# Recognizing a Mixed Polar and Nonpolar Surface on a YkgJ Family Protein

A surface that mixes charged and nonpolar groups poses two problems at once. A binder must replace the water it strips from the charges with suitable polar partners, while fitting closely against the rings and aliphatic side chains beside them. The target here, a YkgJ family cysteine cluster protein from the FCB group of bacteria, presents such a surface, much of it on loops.

Target sequence: MSKRRFWHQGLKFQCYQCGNCCTFPGGSVYGSEKEFRKIAKHLALPFEEFLEQYTESIDGLVSLKSPGNGPCILYDNGCSVYPARPSQCRTFPFWSDILKSPDRWDEQAETCRGIDKGKFWSKKEIKTQLDANTKIPMKTEPSP

The binder is a helical minibinder of 90 residues.

Starting sequence: NPMEKNLSDKEDRQLRDEAYEAYKNGDFVKSARIYARLKPDPDIGDLLGRLLVAKGTSEKDKKQVIKIMKGREYDDEEIEKFMKDNREAQ

Folding the sequences together gives this model.
Amino acid sequence: MSKRRFWHQGLKFQCYQCGNCCTFPGGSVYGSEKEFRKIAKHLALPFEEFLEQYTESIDGLVSLKSPGNGPCILYDNGCSVYPARPSQCRTFPFWSDILKSPDRWDEQAETCRGIDKGKFWSKKEIKTQLDANTKIPMKTEPSP
Amino acid sequence: NPMEKNLSDKEDRQLRDEAYEAYKNGDFVKSARIYARLKPDPDIGDLLGRLLVAKGTSEKDKKQVIKIMKGREYDDEEIEKFMKDNREAQ
């Protein structure tokens, strides 16, 4: 039998587009090549220029830059590419690592105003968000 | 104090660098132990799953990495998903 989880009864969450999640110091934002191409297209940039100007290597993976260990490089009073957000940002806060305990979920409210507010998300809807965050990040180096 | 904030962020980035170096060197259990110390982050499960399907991961190492993931509260279903996602990316 699957282990019962606190989120199986559903959770409330609403994104108010405040941009606070974009301002976490030293945060990493991974994405697949397809997701980064979508961002580059949204910015009307050639993909190679986008990679050079907006990304860096973390964990051997392509991440959006956080210049000076500050906000995400695409933060400009909110996410400047909100319609083209990679799945990591689009599926927040429904990540496996957050959904491990009520304490981890509650901690997100320290920076995200939408935790426990707005839309009710059923177990099935939360599972869909967990599954949507399955795209493997673009690599900067070959696997060993 | 800005230096205090930057020091905290540097500790996480330093741990990620150490875990990635261990992964590149084939020390998958060391890599897993370091990643498991990080605060909740969007892809920790995927980074741990990468170790389970990495070329050269022994069955002994796989058992240890799974034990570490279970200590971080991932269940068998989640571990299998992270492995599947990483295999499909190879």

Each step compares a variant with the parent sequence, meaning the best design up to that point. All structures and binding effects are computational estimates, and only experiments could confirm them.

## Step 1: L47F/K55F

Binder Leu47, in helix 3, rests against target Asp59, while the binder's loop residue Lys55 has no regular partner. With phenylalanine at both positions, predicted affinity falls sharply, and the starting design remains the parent sequence. No reliable bound arrangement emerges. A rigid ring may crowd Asp59, although the effects of the two edits cannot be separated.

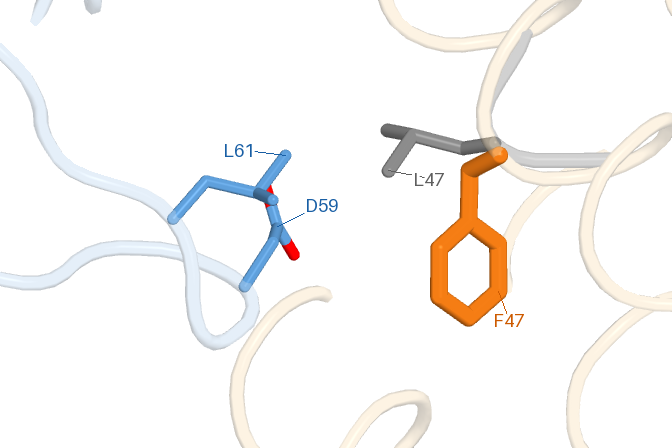
L47F is overlaid on the parent's pose near target Asp59 and Leu61, with the old side chain gray, the new one orange and target residues blue. The close-ups each come from a single predicted structure, whose polar contacts are dashed; the text counts only contacts that most of the models share.

## Step 2: R13W/R50Y

Aromatic residues replace two binder arginines: Arg13 in helix 1, which lies against target Ile58, and Arg50 in helix 3, which hydrogen-bonds to the backbone of target Asp59. The modelled interaction gets much weaker, and the pair is dropped. The variant cannot be placed with confidence. Loss of the backbone hydrogen bond plausibly contributes, but neither edit is tested alone.

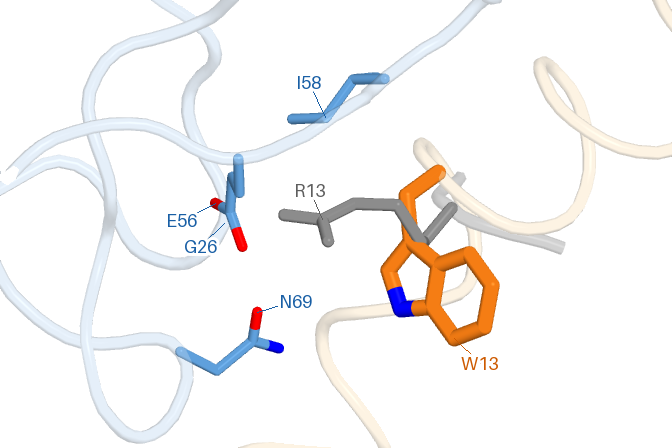
R13W is overlaid on the parent's pose near target Gly26, Glu56, Ile58 and Asn69.

## Step 3: R16N

Binder Arg16, in helix 1, forms a salt bridge with target Asp59, packs against it and hydrogen-bonds to target Tyr30. The asparagine variant comes out far behind in the prediction and is set aside. Its binding geometry is uncertain, but a short, neutral amide probably lacks both the reach and the charge to serve these two partners.

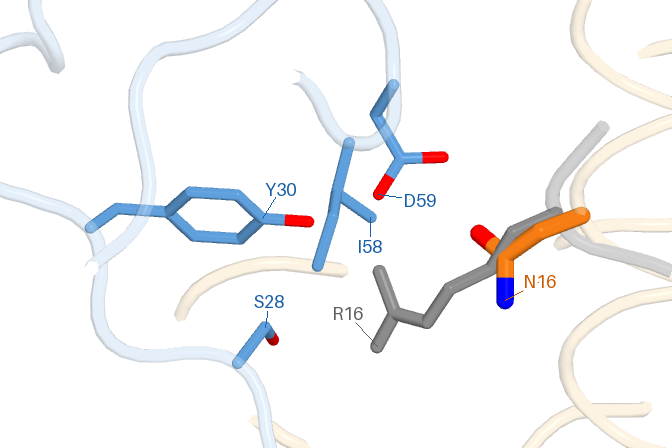
R16N is overlaid on the parent's pose near target Ser28, Tyr30, Ile58 and Asp59.

## Step 4: R16A/A89Y

Alanine now replaces the binder arginine that links target Tyr30 and Asp59, and tyrosine replaces binder Ala89, which touches target Ile136 from helix 5. The combination is predicted to diminish binding greatly, so the parent sequence stands. There is no dependable complex to inspect. Given step 3, losing Arg16 could suffice as an explanation, leaving the effect of Tyr89 unknown.

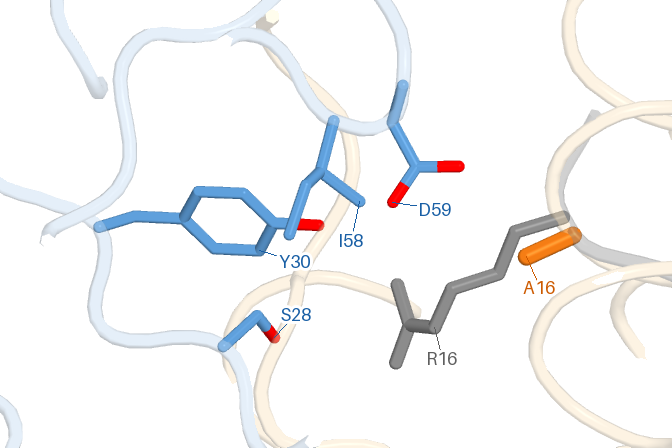
R16A is superimposed on the parent's pose beside target Ser28, Tyr30, Ile58 and Asp59.

## Step 5: D9H/K24N

Both edits lie in binder helix 1, where Asp9 meets target Pro25 and Lys24 meets target Pro144. Predicted affinity is essentially unchanged, and neither edit is kept. His9 still touches Pro25, whereas Asn24 has no lasting contact, and binder Tyr20 stops packing against target Glu141. Neither original charge appears essential.

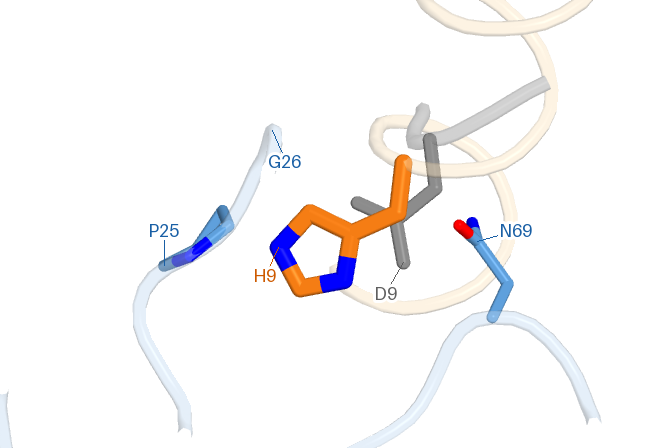
D9H is shown with target Pro25, Gly26 and Asn69.

## Step 6: E73F/E77I

The binder's loop residue Glu73 lies against target Lys100 and pairs with target Arg104, while Glu77, in helix 5, only grazes target Ser2. Making both hydrophobic is expected to hurt badly, and the edits are discarded. No well-defined binding mode results. Removing two acids near a basic patch may be costly, but the responsible edit cannot be identified.

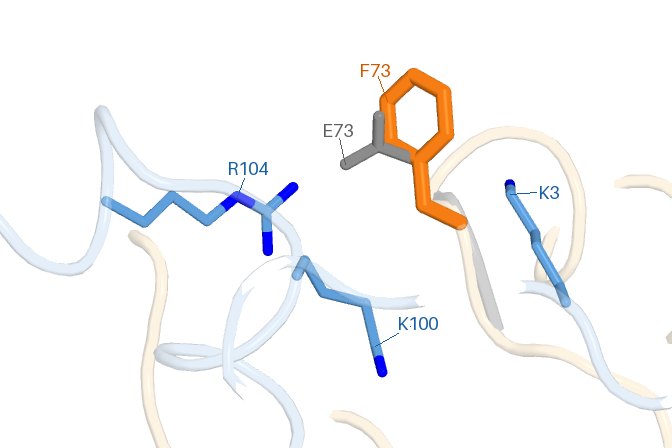
E73F is overlaid on the parent's pose near target Lys3, Lys100 and Arg104.

## Step 7: E73G

This edit removes the side chain with which binder Glu73 reaches target Lys100 and Arg104. Predicted affinity falls, and the parent sequence keeps its glutamate. The variant's placement is uncertain, so the cause is open: glycine gives up packing as well as charge, and may also loosen the loop.

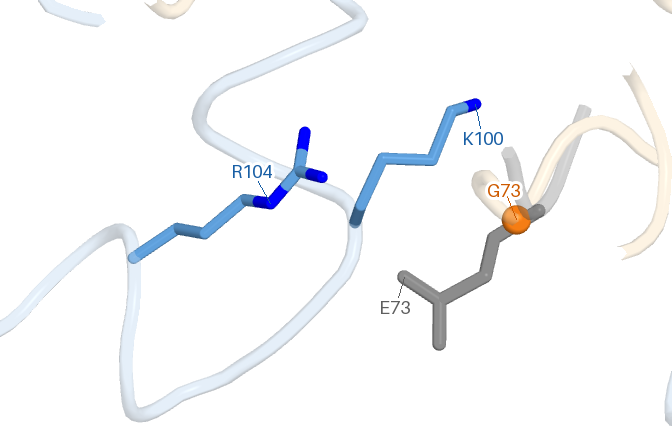
E73G is shown with target Lys100 and Arg104.

## Step 8: K24I

Binder Lys24, the neighbor of target Pro144, becomes isoleucine. The modelled interaction gets far weaker, and the edit is not retained. No convincing complex is obtained. The lysine's contact does not explain this, since it is lost without evident cost in step 5. The branched, nonpolar replacement may itself be the problem.

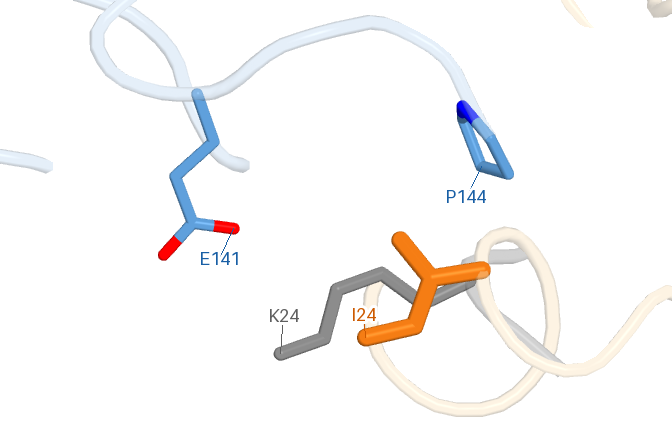
K24I is overlaid on the parent's pose near target Glu141 and Pro144.

## Step 9: K39M/F82L

Binder Lys39, in a loop, and Phe82, in helix 5, make only glancing contact with target Asp97 and Ser96, respectively. With methionine and leucine in their places, the variant comes out far behind in the prediction and is dropped. It has no trustworthy docked position. Such marginal contacts hardly account for the loss, which might instead reflect disturbed packing within the binder.

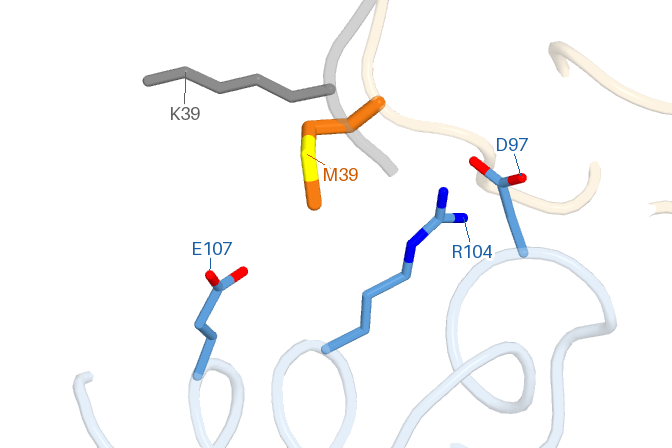
K39M is overlaid on the parent's pose near target Asp97, Arg104 and Glu107.

## Step 10: D43Y

Tyrosine replaces binder Asp43, a loop residue lying against target Tyr30. Predicted affinity rises markedly, and this variant becomes the parent sequence.

Tyr43 keeps the Tyr30 contact and extends to target Gln88 and Pro137. Nearby, binder Pro40 gains packing against target Ile98. The ring probably fills space that the small carboxylate leaves open, and is less costly to withdraw from water. These gains apparently outweigh the loss of binder Tyr20's packing against target Glu141 and of binder Glu78's salt bridge to target Arg5.

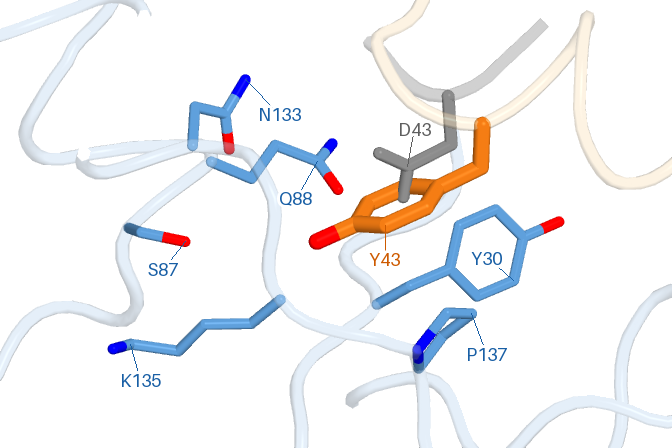
D43Y is shown with target Tyr30, Ser87, Gln88, Asn133, Lys135 and Pro137.

## Step 11: Y35L/L47D

Binder Tyr35, in helix 2, touches and hydrogen-bonds to target Asp59, and binder Leu47 now contacts both Asp59 and target Leu61. Changing them to leucine and aspartate is predicted to diminish binding severely, so both stay as they were.

Leu35 makes no steady contact, and Asp47 puts a negative charge beside Asp59. Binder Arg50 also loses its hydrogen bond to that residue's backbone, although binder Asp17 gains one. Trading a hydrogen-bond donor for a repelling acid is the likely cause.

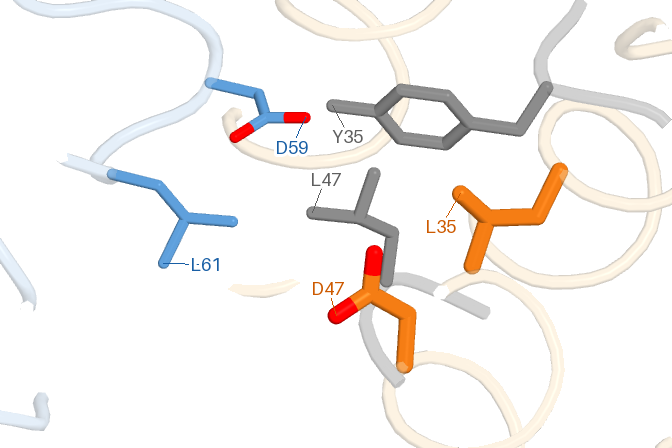
L47D and Y35L are shown with target Asp59 and Leu61.

## Step 12: R13Y/E73W

In the parent sequence, binder Arg13 pairs with target Glu56 and touches Ile58, while binder Glu73 pairs with target Arg104 and holds Lys100 through packing and a backbone hydrogen bond. Aromatic replacements leave the prediction about level and are not adopted.

Tyr13 settles against target Pro25, Gly26 and Asn69, and Trp73 preserves both Lys100 contacts. New packing may offset the lost salt bridges. The large losses in steps 2 and 6 therefore need not reflect a general intolerance of rings at these positions.

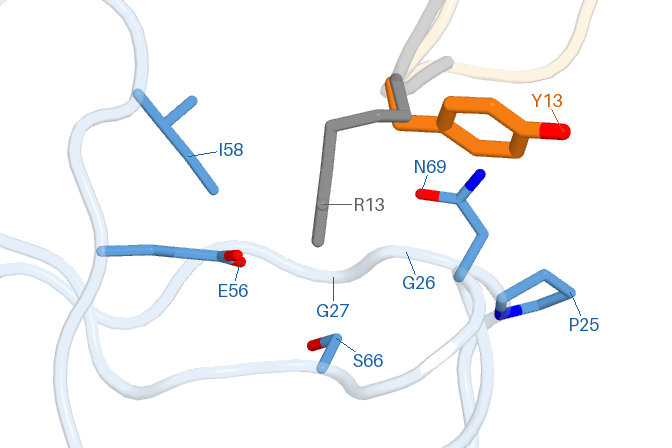
R13Y is shown with target residues including Pro25, Gly26, Glu56, Ile58 and Asn69.

## Step 13: R50V

Valine replaces binder Arg50, a hydrogen-bond donor to the backbone of target Asp59. The modelled interaction gets weaker, and arginine is retained. Val50 has no persistent target contact, and the other contacts hold, suggesting that the long side chain and its hydrogen bond contribute directly.

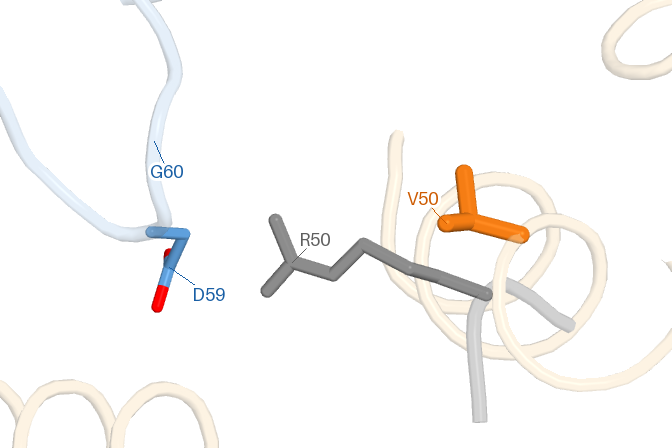
R50V is shown with target Asp59 and Gly60.

## Step 14: K39Y/L47E

Binder Lys39, which brushes target Asp97, becomes tyrosine, and binder Leu47, against target Asp59 and Leu61, becomes glutamate. Predicted affinity falls steeply, leaving the parent sequence unchanged. The bound geometry is unresolved. Repulsion between Glu47 and Asp59 would agree with step 11, although Tyr39 may also play a part.

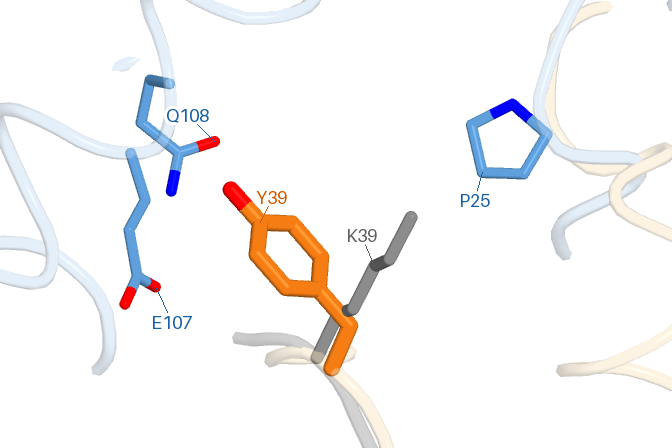
K39Y is overlaid on the parent's pose with target Pro25, Glu107 and Gln108.

## Step 15: R72W

From helix 4, binder Arg72 forms a salt bridge with target Asp97 and a backbone hydrogen bond with target Arg104, whose like charge lies close by. Tryptophan here is expected to hurt and is not kept.

The indole only skims target Asp97, Lys100 and Arg104. Binder Pro40 loses its packing against target Ile98 and Arg104, and binder Asp41 its backbone hydrogen bond to Asp97. The arginine thus seems to help seat the neighboring loop, a benefit exceeding any repulsion.

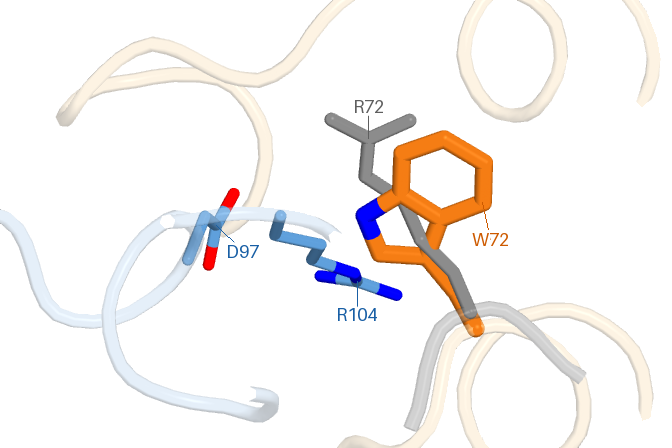
R72W is shown with target Asp97 and Arg104.

## Step 16: Y35G/Q90K

Glycine replaces binder Tyr35, a partner of target Asp59, and lysine replaces the binder's terminal Gln90, which lightly touches target Ser143. The pair comes out behind in the prediction and is dropped. Gly35 no longer engages Asp59, Lys90 merely grazes target Lys139 and Ser143, and binder Pro40 loses its packing against target Arg104. The missing phenol is the likelier cause, though it is not isolated.

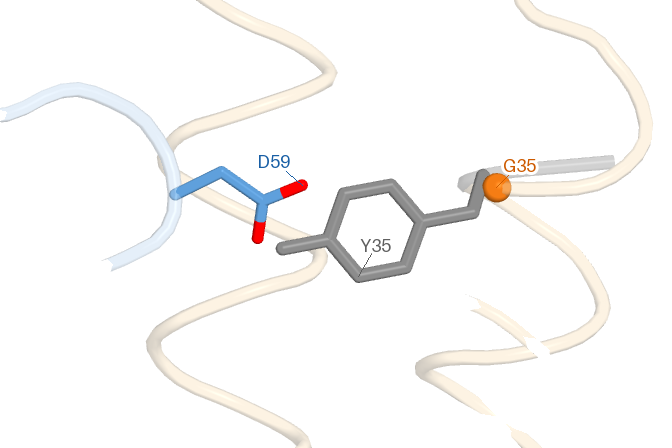
Y35G is shown with target Asp59.

## Step 17: D9A/D12Q

Two acids in binder helix 1 become neutral: Asp9, which touches target Pro25, and Asp12, which has no regular partner. Together the edits are predicted to boost binding, and both enter the parent sequence.

Ala9 and Gln12 each pack against target Gly26. Toward the binder's amino terminus, Met3 now meets target Arg104, and Lys5 gains packing and a salt bridge with target Glu107. Neutral side chains may approach the target loop more easily, but neither edit can be credited alone.

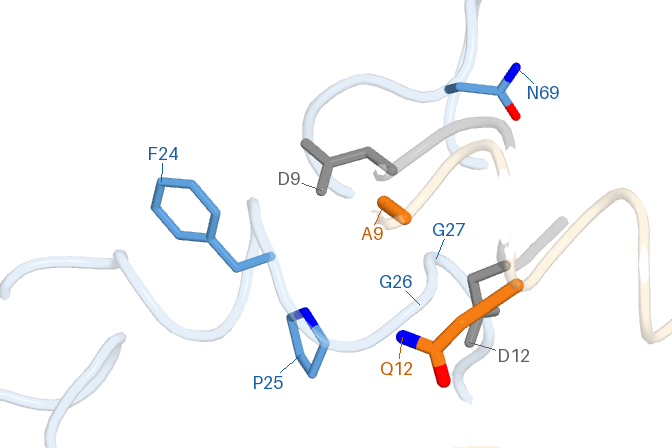
D9A and D12Q are shown with target Phe24, Pro25, Gly26, Gly27 and Asn69.

## Step 18: K39P/D46L

Proline replaces binder Lys39, at the fringe of target Asp97, and leucine replaces binder Asp46, a helix 3 residue without a steady contact. The modelled interaction gets stronger, and both edits are carried forward.

Pro39 remains peripheral, while Leu46 packs against target Pro137, which binder Tyr43 also touches. Binder Asp85 takes over from Ala89 against target Ile136, and binder Lys5 loses its packing on target Glu107 but keeps the salt bridge. Added nonpolar contact, a stiffer loop or both could explain the gain.

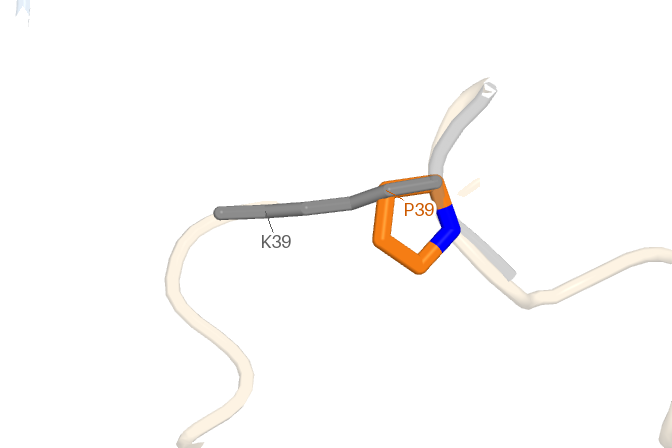
K39P is shown with no target residue near enough to draw.

## What the target asks of a binder

The best design overall carries D9A/D12Q/K39P/D43Y/D46L. It comes out far ahead of the start in the prediction, with a confidently modelled interface.

Final sequence: NPMEKNLSAKEQRQLRDEAYEAYKNGDFVKSARIYARLPPDPYIGLLLGRLLVAKGTSEKDKKQVIKIMKGREYDDEEIEKFMKDNREAQ

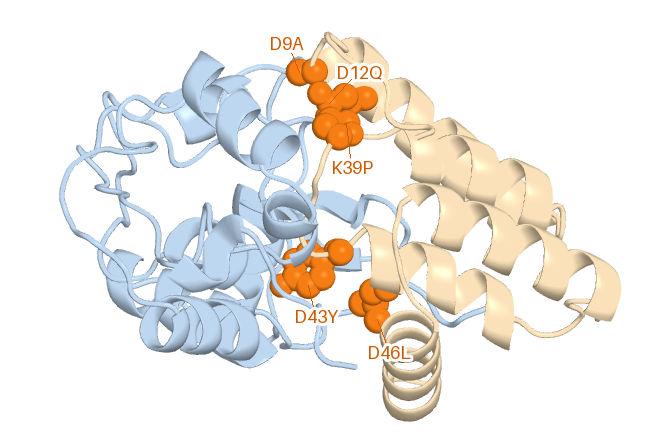
The final complex shows the target in pale blue and the binder in pale orange, with side chains that differ from the start as orange spheres.

The predictions favor surrounding target Asp59 with complementary binder groups: a long cation at position 16, a phenol at 35, a far-reaching hydrogen-bond donor at 50 and an aliphatic side chain at 47. At a second acid, target Asp97, they favor keeping binder Arg72, which is joined by hydrogen bonds from Asp41 and Tyr74.

Beside these polar anchors, the predictions favor replacing aspartates with neutral residues that can pack. The clearest case is binder Tyr43 against target Tyr30, Gln88 and Pro137. Binder Leu46, Pro39, Ala9 and Gln12 are supported only as members of pairs, and positions 13 and 73 tolerate at least one aromatic combination.

Changes to the binder that the predictions disfavor include shortening Arg16 or Arg50, placing an acid at 47, and introducing tryptophan at 72, glycine at 73 or isoleucine at 24. Nonpolar surface is expected to help where it finds a matching patch and leaves the partners of the target's Asp59 and Asp97 in place.